# Mutational analysis of a minibinder against methylated-DNA--protein-cysteine methyltransferase

The target is a bacterial methylated-DNA--protein-cysteine methyltransferase.

Target sequence: MSMQQVIMPSPIGDITIQSTSKGISYVGFYPVVAMQTEVVDEHTLTPILMCISELNEYFNGERTRFTVPLDTQGTHFQRQVWRALMDVEFGQSKSYQDIALAINNPKAVRAVGAANGKNPISIIVPCHRIIGANGKLTGYAGGLERKEWLLKHEGLL

Starting binder sequence: MTKKEKKRSLLAQIALLFYEIMYIFGDKDEKIIKITDKILKAYLEGEENVEEPVKELIKLAEEEKAKKNEKEKKKYDKILKKYKEILQ

The two are predicted to dock like this:
């Protein structure tokens, strides 16, 4: 499967973006693998360019919803969780229990938390909008400082 | 692949290469970011003529190159060669 990668600057540090021919497969903040300088093919390139444009608009306060195609890879349960996260709008927050209820699996709160923490597509799949029942900021792959910044940016803090 | 399609694909590669330069060299120049985004949006919207924004990007990249050591200048030259191929 063809894969394209790019790194873009942002207010919360450099963002690594990866795509397949089906869409964006990764948006994250962990150490950058060597930068790819050549285009794999146009079908993997276009989602990356859309993602960069939409993230720039988001950080500039001009965008609250994303339209870029996604290619999430995970278990059936993980993808159910990530789909439910997509329904949490800009400026809203939900608990892990809220998400467990949304996927009709109210007893799976801990598993929802684990899936939320393994979200491969930061910001666009809005795992930062999920806050623990005690109100504490936990379980963010990009670190709590980045989660706090995103919540402040969206007017939740 | 048509000549027009090859030119558009090369243009998109060059826009991505500028994001790579900014990352590698830490260049967060607002003007370069803005013109790169302009080229990106033109590509996504299917515009055929991006010659003027590409010329502007080359000018800004030459200005930034002048501030770099010899090793970094060689990396800029490699990328600038690709930009100039777009304008042919």
């Amino acid at each position: 499967m063809s894969m394209q990668q790019v790194i873009m600057p942002s207010p919360i540090g450099d963002i690594t973006i990866q795509s397949t021919s089906k869409g964006i497969s990764y948006v994250g903040f962990y150490p950058v693998v060597a930068m790819q300088t050549e285009v794999v093919d146009e079908h993997t390139l276009t989602p990356i360019l859309m993602c960069i444009s939409e993230l720039n608009e988001y950080f500039n306060g001009e965008r609250t919803r994303f339209t870029v195609p996604l290619d999430t890879q995970g278990t059936h349960f993980q993808r159910q969780v990530w789909r439910a996260l997509m329904d949490v709008e800009f400026g809203q927050s939900k608990s892990y229990q809220d998400i467990a209820l949304a996927i009709n699996n109210p007893k799976a709160v801990r598993a929802v938390g684990a899936a939320n923490g393994k979200n491969p597509i930061s910001i666009i799949v809005p795992c930062h909008r999920i806050i623990g029942a005690n109100g504490k900021l936990t379980g963010y792959a990009g670190g709590l400082e980045r989660k706090e910044w995103l919540l402040k940016h969206e007017g939740l803090l | 692949m048509t000549k027009k399609e090859k030119k558009r694909s090369l243009l998109a590669q060059i826009a991505l290469l500028f994001y790579e330069i900014m990352y590698i060299f830490g260049d967060k120049d607002e003007k370069i970011i803005k013109i790169t985004d302009k080229i990106l949006k033109a590509y996504l919207e299917g515009e055929e003529n991006v010659e003027e924004p590409v010329k502007e990007l080359i000018k800004l990249a030459e200005e930034e190159k002048a501030k770099k050591n010899e090793k970094e200048k060689k990396k800029y030259d490699k990328i600038l060669k690709k930009y100039k191929e777009i304008l042919q």

Every structure and binding outcome described here is a computational prediction, not a measurement.

## 1. K28R and L40D

With K28R in a binder loop and L40D in helix 2, the modelled interface deteriorates relative to the starting sequence, which remains the baseline. Neither design adopts a reliable pose, so contacts cannot explain the difference.

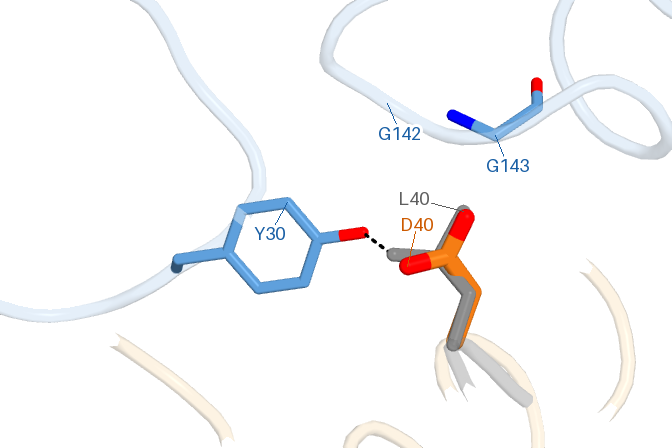
L40D is shown with target Tyr30, Gly142 and Gly143, the baseline superimposed on the new pose, with the old side chain gray, the new one orange and target residues blue. Each close-up shows one of several predicted models, with close polar atoms joined by dashes; the text goes by what most predictions agree on, which may be fewer bonds.

## 2. K28H

K28H alone leaves the modelled interface essentially unchanged. The binder's placement is uncertain whether this loop carries lysine or the shorter, mostly neutral histidine, and the mutation is not kept.

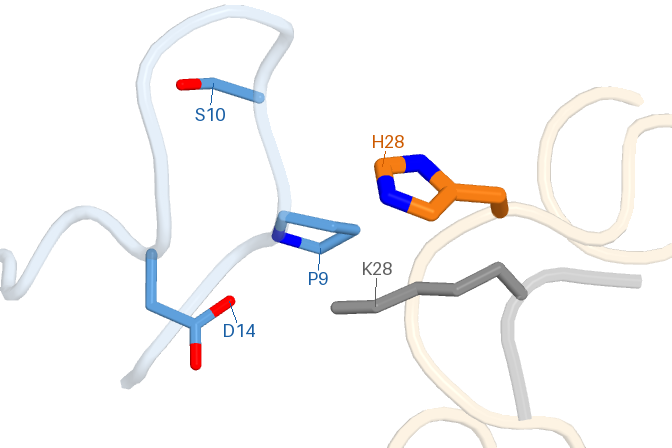
K28H is shown with target Pro9, Ser10 and Asp14.

## 3. L17E, Y19L and L44F

When L17E and Y19L in helix 1 accompany L44F in helix 2, the modelled interface deteriorates. The design adds a charge, removes one aromatic ring and introduces another, but without a dependable pose the cause remains unknown. The baseline stands.

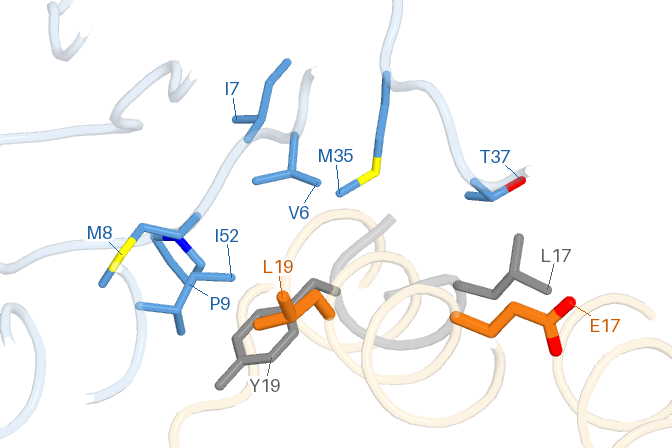
Y19L and L17E appear with target residues including Val6, Ile7, Met8, Met35 and Ile52.

## 4. K71E and E72A

The helix 4 mutations K71E and E72A make no appreciable difference to the modelled interface and are set aside. The baseline has no trustworthy contacts for comparison, and neither new residue consistently meets the target, suggesting that these positions lie outside the binding surface.

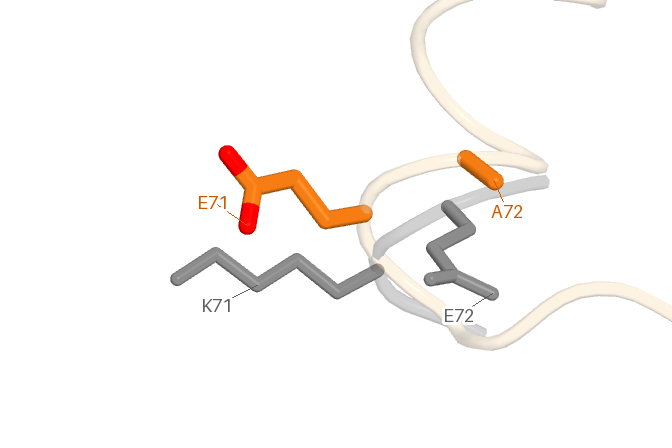
K71E and E72A are shown with the baseline superimposed on the new pose and no target residue near enough to draw.

## 5. M1F and L44V

This design pairs M1F at the binder's N-terminus with L44V in helix 2, and the modelled interface deteriorates. Valine generally suits helices less well than leucine, but the pose is unresolved before and after, and either mutation could be responsible. Both are dropped.

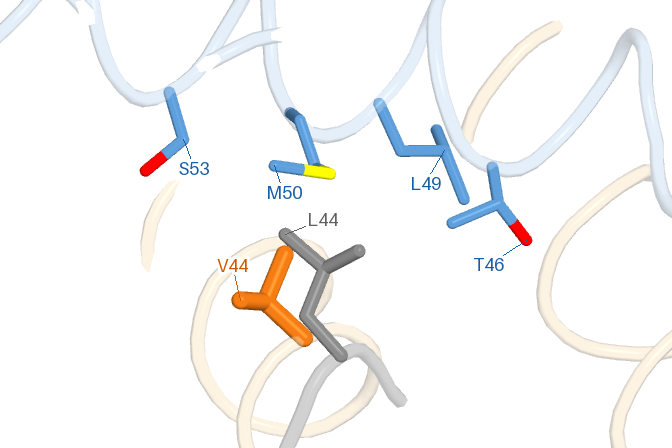
L44V is drawn with target Thr46, Leu49, Met50 and Ser53.

## 6. L16R, E20A and L44I

Combining L16R and E20A in helix 1 with L44I in helix 2 causes the modelled interface to deteriorate. Helix 1 becomes more positive and loses a leucine's hydrophobic surface, but no credible pose links this chemistry to the result. The starting sequence is retained.

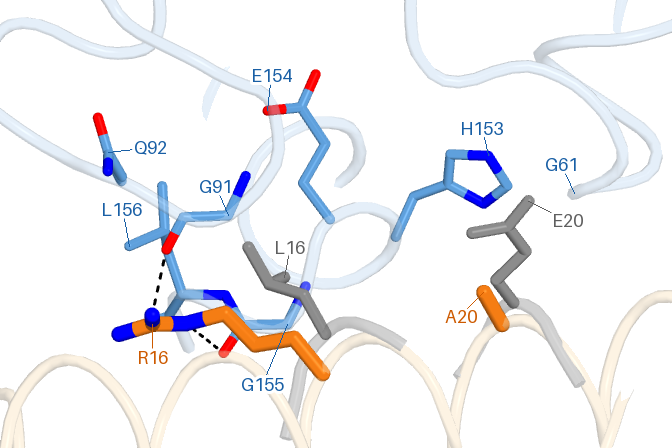
L16R and E20A appear with target residues including Gln92, His153 and Glu154, the baseline superimposed on the new pose.

## 7. A15I, E20Q and Y23L

With A15I, E20Q and Y23L, all in helix 1, the modelled interface improves, and this design becomes the baseline. The previously uncertain pose is now defined. Binder Ile15 rests against target Leu49, binder Gln20 against target Met35, and binder Leu23 against target Ile7 and Met35.

A larger hydrophobic side chain at position 15 and the removal of charge at position 20 plausibly suit these nonpolar partners, although the individual contributions cannot be separated.

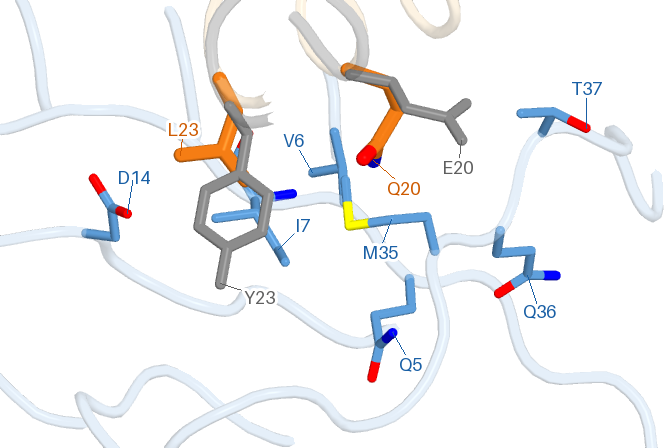
Y23L and E20Q are shown with target residues including Gln5, Ile7, Asp14 and Met35.

## 8. A12Y and Q20F

After A12Y and Q20F in helix 1, the modelled interface deteriorates sharply. In the baseline, binder Ala12 meets target Leu45 and binder Gln20 meets target Met35, whereas the mutant has no reliable pose. One or both rings may be too bulky for the space available, and neither is kept.

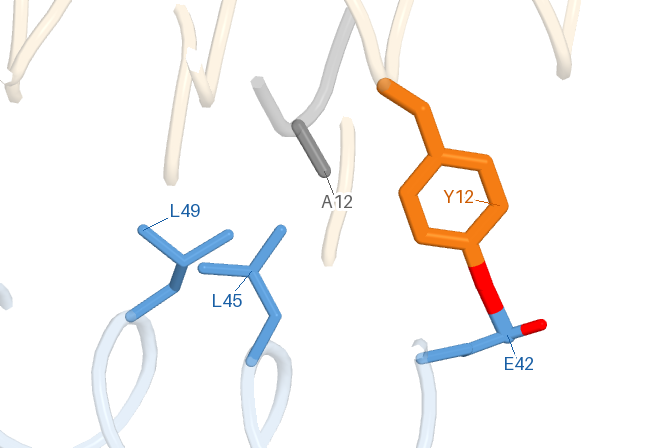
A12Y is drawn with target Glu42, Leu45 and Leu49.

## 9. L40I

The single helix 2 mutation L40I improves the modelled interface and is carried forward. Binder Leu40 contacts target Leu49, Ile52 and Ser53. Isoleucine keeps the hydrophobic partners and releases Ser53, which now forms a hydrogen bond with binder Asp37.

Elsewhere, binder Ala12, Gln13 and Tyr43 lose their interactions with target Leu45, Val39 and Thr46, respectively. Branching closer to the backbone may let helix 2 settle into a position that outweighs these losses.

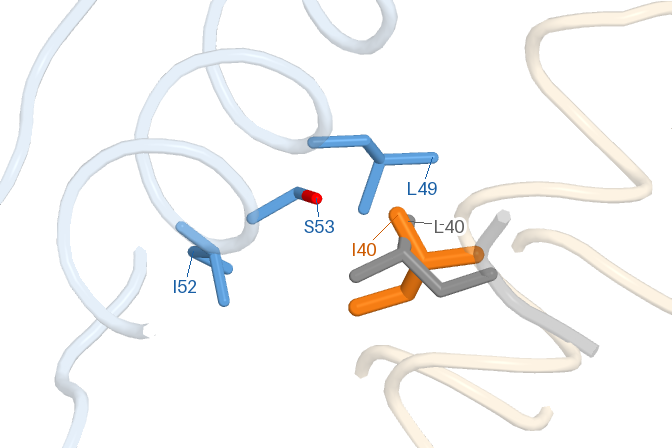
L40I appears with target Leu49, Ile52 and Ser53.

## 10. L23Y and A42L

L23Y restores the original tyrosine in helix 1 while A42L alters helix 2, and the modelled interface improves. Both enter the baseline. Binder Tyr23 keeps leucine's contact with target Ile7 and also reaches Asp14, a mixed surface that may suit a ring with a polar tip. Binder Ile33 gains contact with target Pro9, and binder Asp37 a hydrogen bond to target Asn56.

Binder position 42 makes no persistent target contact in either design, so tyrosine is the likelier contributor, though an indirect effect of leucine is possible.

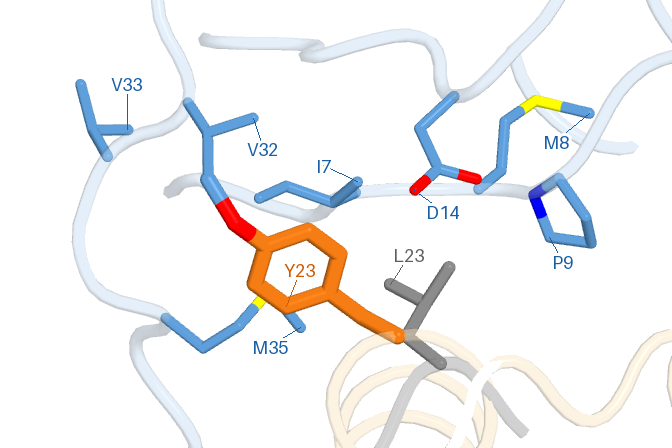
L23Y is shown with target residues including Ile7, Pro9, Asp14 and Met35.

## 11. K41R and Y43K

Introducing K41R and Y43K into helix 2 makes the modelled interface deteriorate markedly, so the baseline holds. Binder Arg41 preserves lysine's salt bridge to target Glu57 and adds one to Glu62. Binder Lys43 pairs with target Glu42 and still touches Leu49, but lacks tyrosine's contact with Leu45.

Binder Gln13 gains a hydrogen bond to the target Val39 backbone, while binder Arg8 loses its salt bridge to target Glu42 and binder Leu16 leaves target Thr37. The new charge pairs apparently fail to compensate for lost packing, and Lys43 may compete with Arg8, although neither mutation is tested alone.

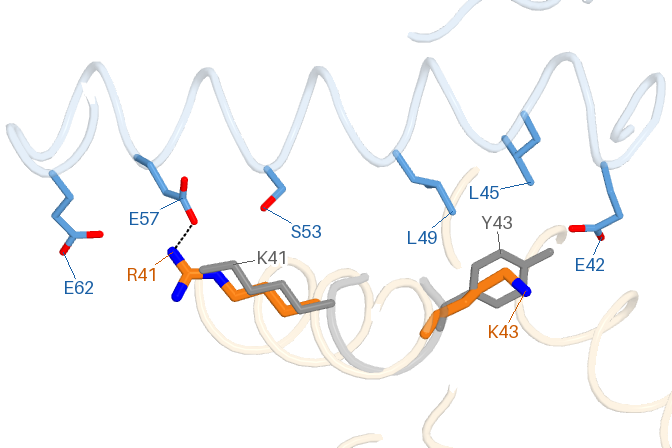
Y43K and K41R are drawn with target residues including Glu42, Leu45, Leu49, Glu57 and Glu62.

## 12. K41M

With K41M in helix 2, the modelled interface deteriorates. Lysine's salt bridge to target Glu57 disappears, and methionine only grazes target Ser53. Binder Ile33 also loses target Pro9, while binder Gln13 and Tyr43 gain interactions with target Val39 and Glu42, respectively. The net loss suggests that positive charge matters here, and lysine stays.

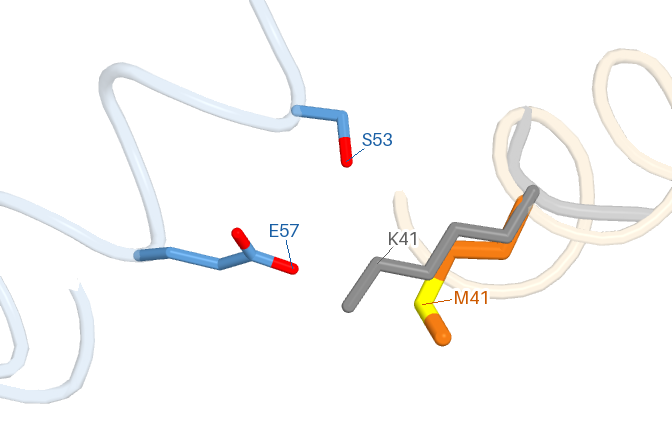
K41M appears with target Ser53 and Glu57.

## 13. L16D

L16D places aspartate in helix 1, and the modelled interface deteriorates severely. Binder Leu16 lies against target Thr37, Val39 and Leu45, but the mutant can no longer be placed with confidence. Burying a carboxylate against this largely nonpolar patch is probably costly. The mutation is discarded.

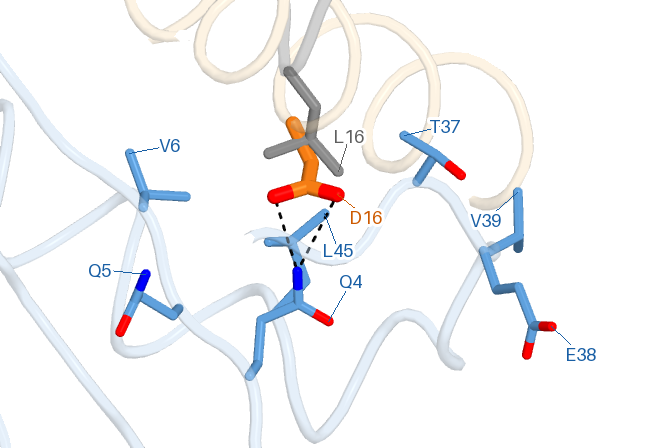
L16D is shown with target residues including Gln4, Thr37, Val39 and Leu45.

## 14. S9L and L16V

Together, S9L and L16V in helix 1 improve the modelled interface and join the baseline. Binder Leu9 reaches target Val40, where serine has no lasting contact. Binder Val16 exchanges leucine's partners, target Thr37, Val39 and Leu45, for Gln4.

Binder Ala12 regains target Leu45, and binder Lys41 now also lies against target Glu57. Binder Gln20 trades contact with target Met35 and Thr37 for a hydrogen bond to the Gln5 backbone, while binder Met22 leaves target Pro9. A new hydrophobic anchor and a smaller residue at position 16 may jointly reseat the helix.

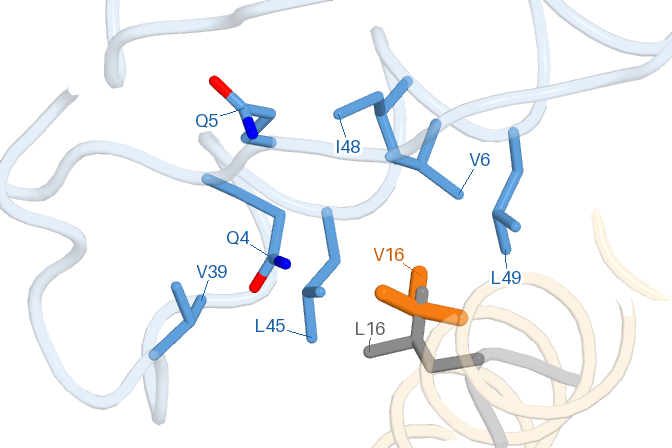
L16V is drawn with target residues including Gln4, Gln5, Val39 and Leu45.

## 15. L9I and Y23W

When helix 1 receives L9I and Y23W, the modelled interface deteriorates, and neither is retained. Binder Ile9 loses leucine's contact with target Val40 and merely brushes Glu42 and Leu45. Binder Trp23 keeps tyrosine's partners, target Ile7 and Asp14, and adds a hydrogen bond to Asp14, while binder Tyr43 loses packing against target Glu42. Reduced packing may outweigh the added bond, but tryptophan's own effect is unresolved.

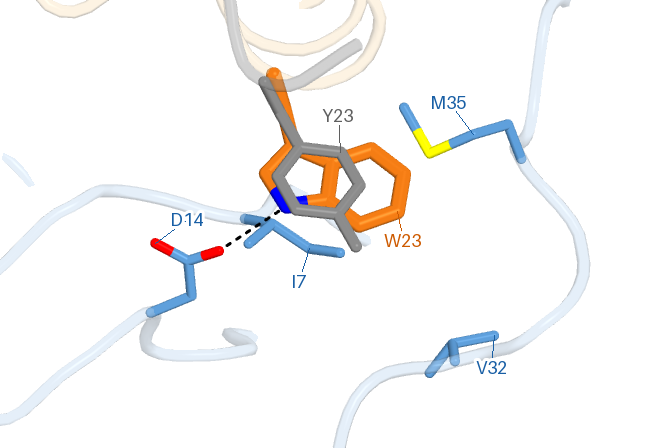
Y23W appears with target Ile7, Asp14, Val32 and Met35.

## The final design and what the predictions favor

Design 14 is the best overall, differing from the start by S9L, A15I, L16V, E20Q, L40I and A42L. Its modelled interface is greatly improved and confidently predicted.

Final binder sequence: MTKKEKKRLLLAQIIVLFYQIMYIFGDKDEKIIKITDKIIKLYLEGEENVEEPVKELIKLAEEEKAKKNEKEKKKYDKILKKYKEILQ

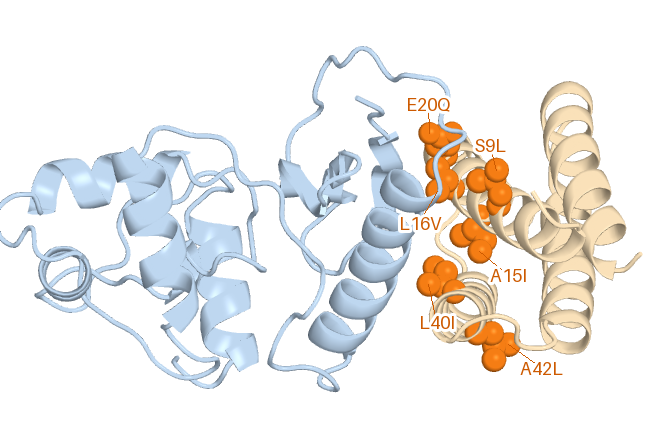
The final complex is shown with the target pale blue, the binder pale orange and side chains that differ from the start as orange spheres.

The predictions favor a largely hydrophobic face on binder helices 1 and 2. Against the target's helical surface, binder Ala12 meets Leu45, binder Ile15 and Ile40 share Leu49, and binder Leu44 meets Met50. Binder Leu9 covers target Val40 in a loop. Toward the target's strands, binder Val16 meets Gln4, binder Tyr19 links Val6 and Met8 with helical Ile52, and binder Tyr23 lies over Ile7 and Asp14. Binder Tyr43 combines packing against target Leu49 with hydrogen bonds to Glu42 and Thr46.

Around this face, the models favor complementary charges and hydrogen bonds. Binder Arg8, Lys28 and Lys41 pair with target Glu42, Asp14 and Glu57, respectively. Binder Gln13 and Gln20 bond to the backbone of target Val39 and Gln5, and binder Asp37 to target Ser53.

Single mutations give the clearest predicted preferences in the binder: isoleucine over leucine at 40, lysine over methionine at 41, and a nonpolar residue over aspartate at 16. Combined mutations argue more tentatively against aromatic bulk at 12 and 20, lysine at 43, and replacing leucine at 9 or 44. In these models, an extra salt bridge or hydrogen bond does not guarantee improvement when hydrophobic packing is lost.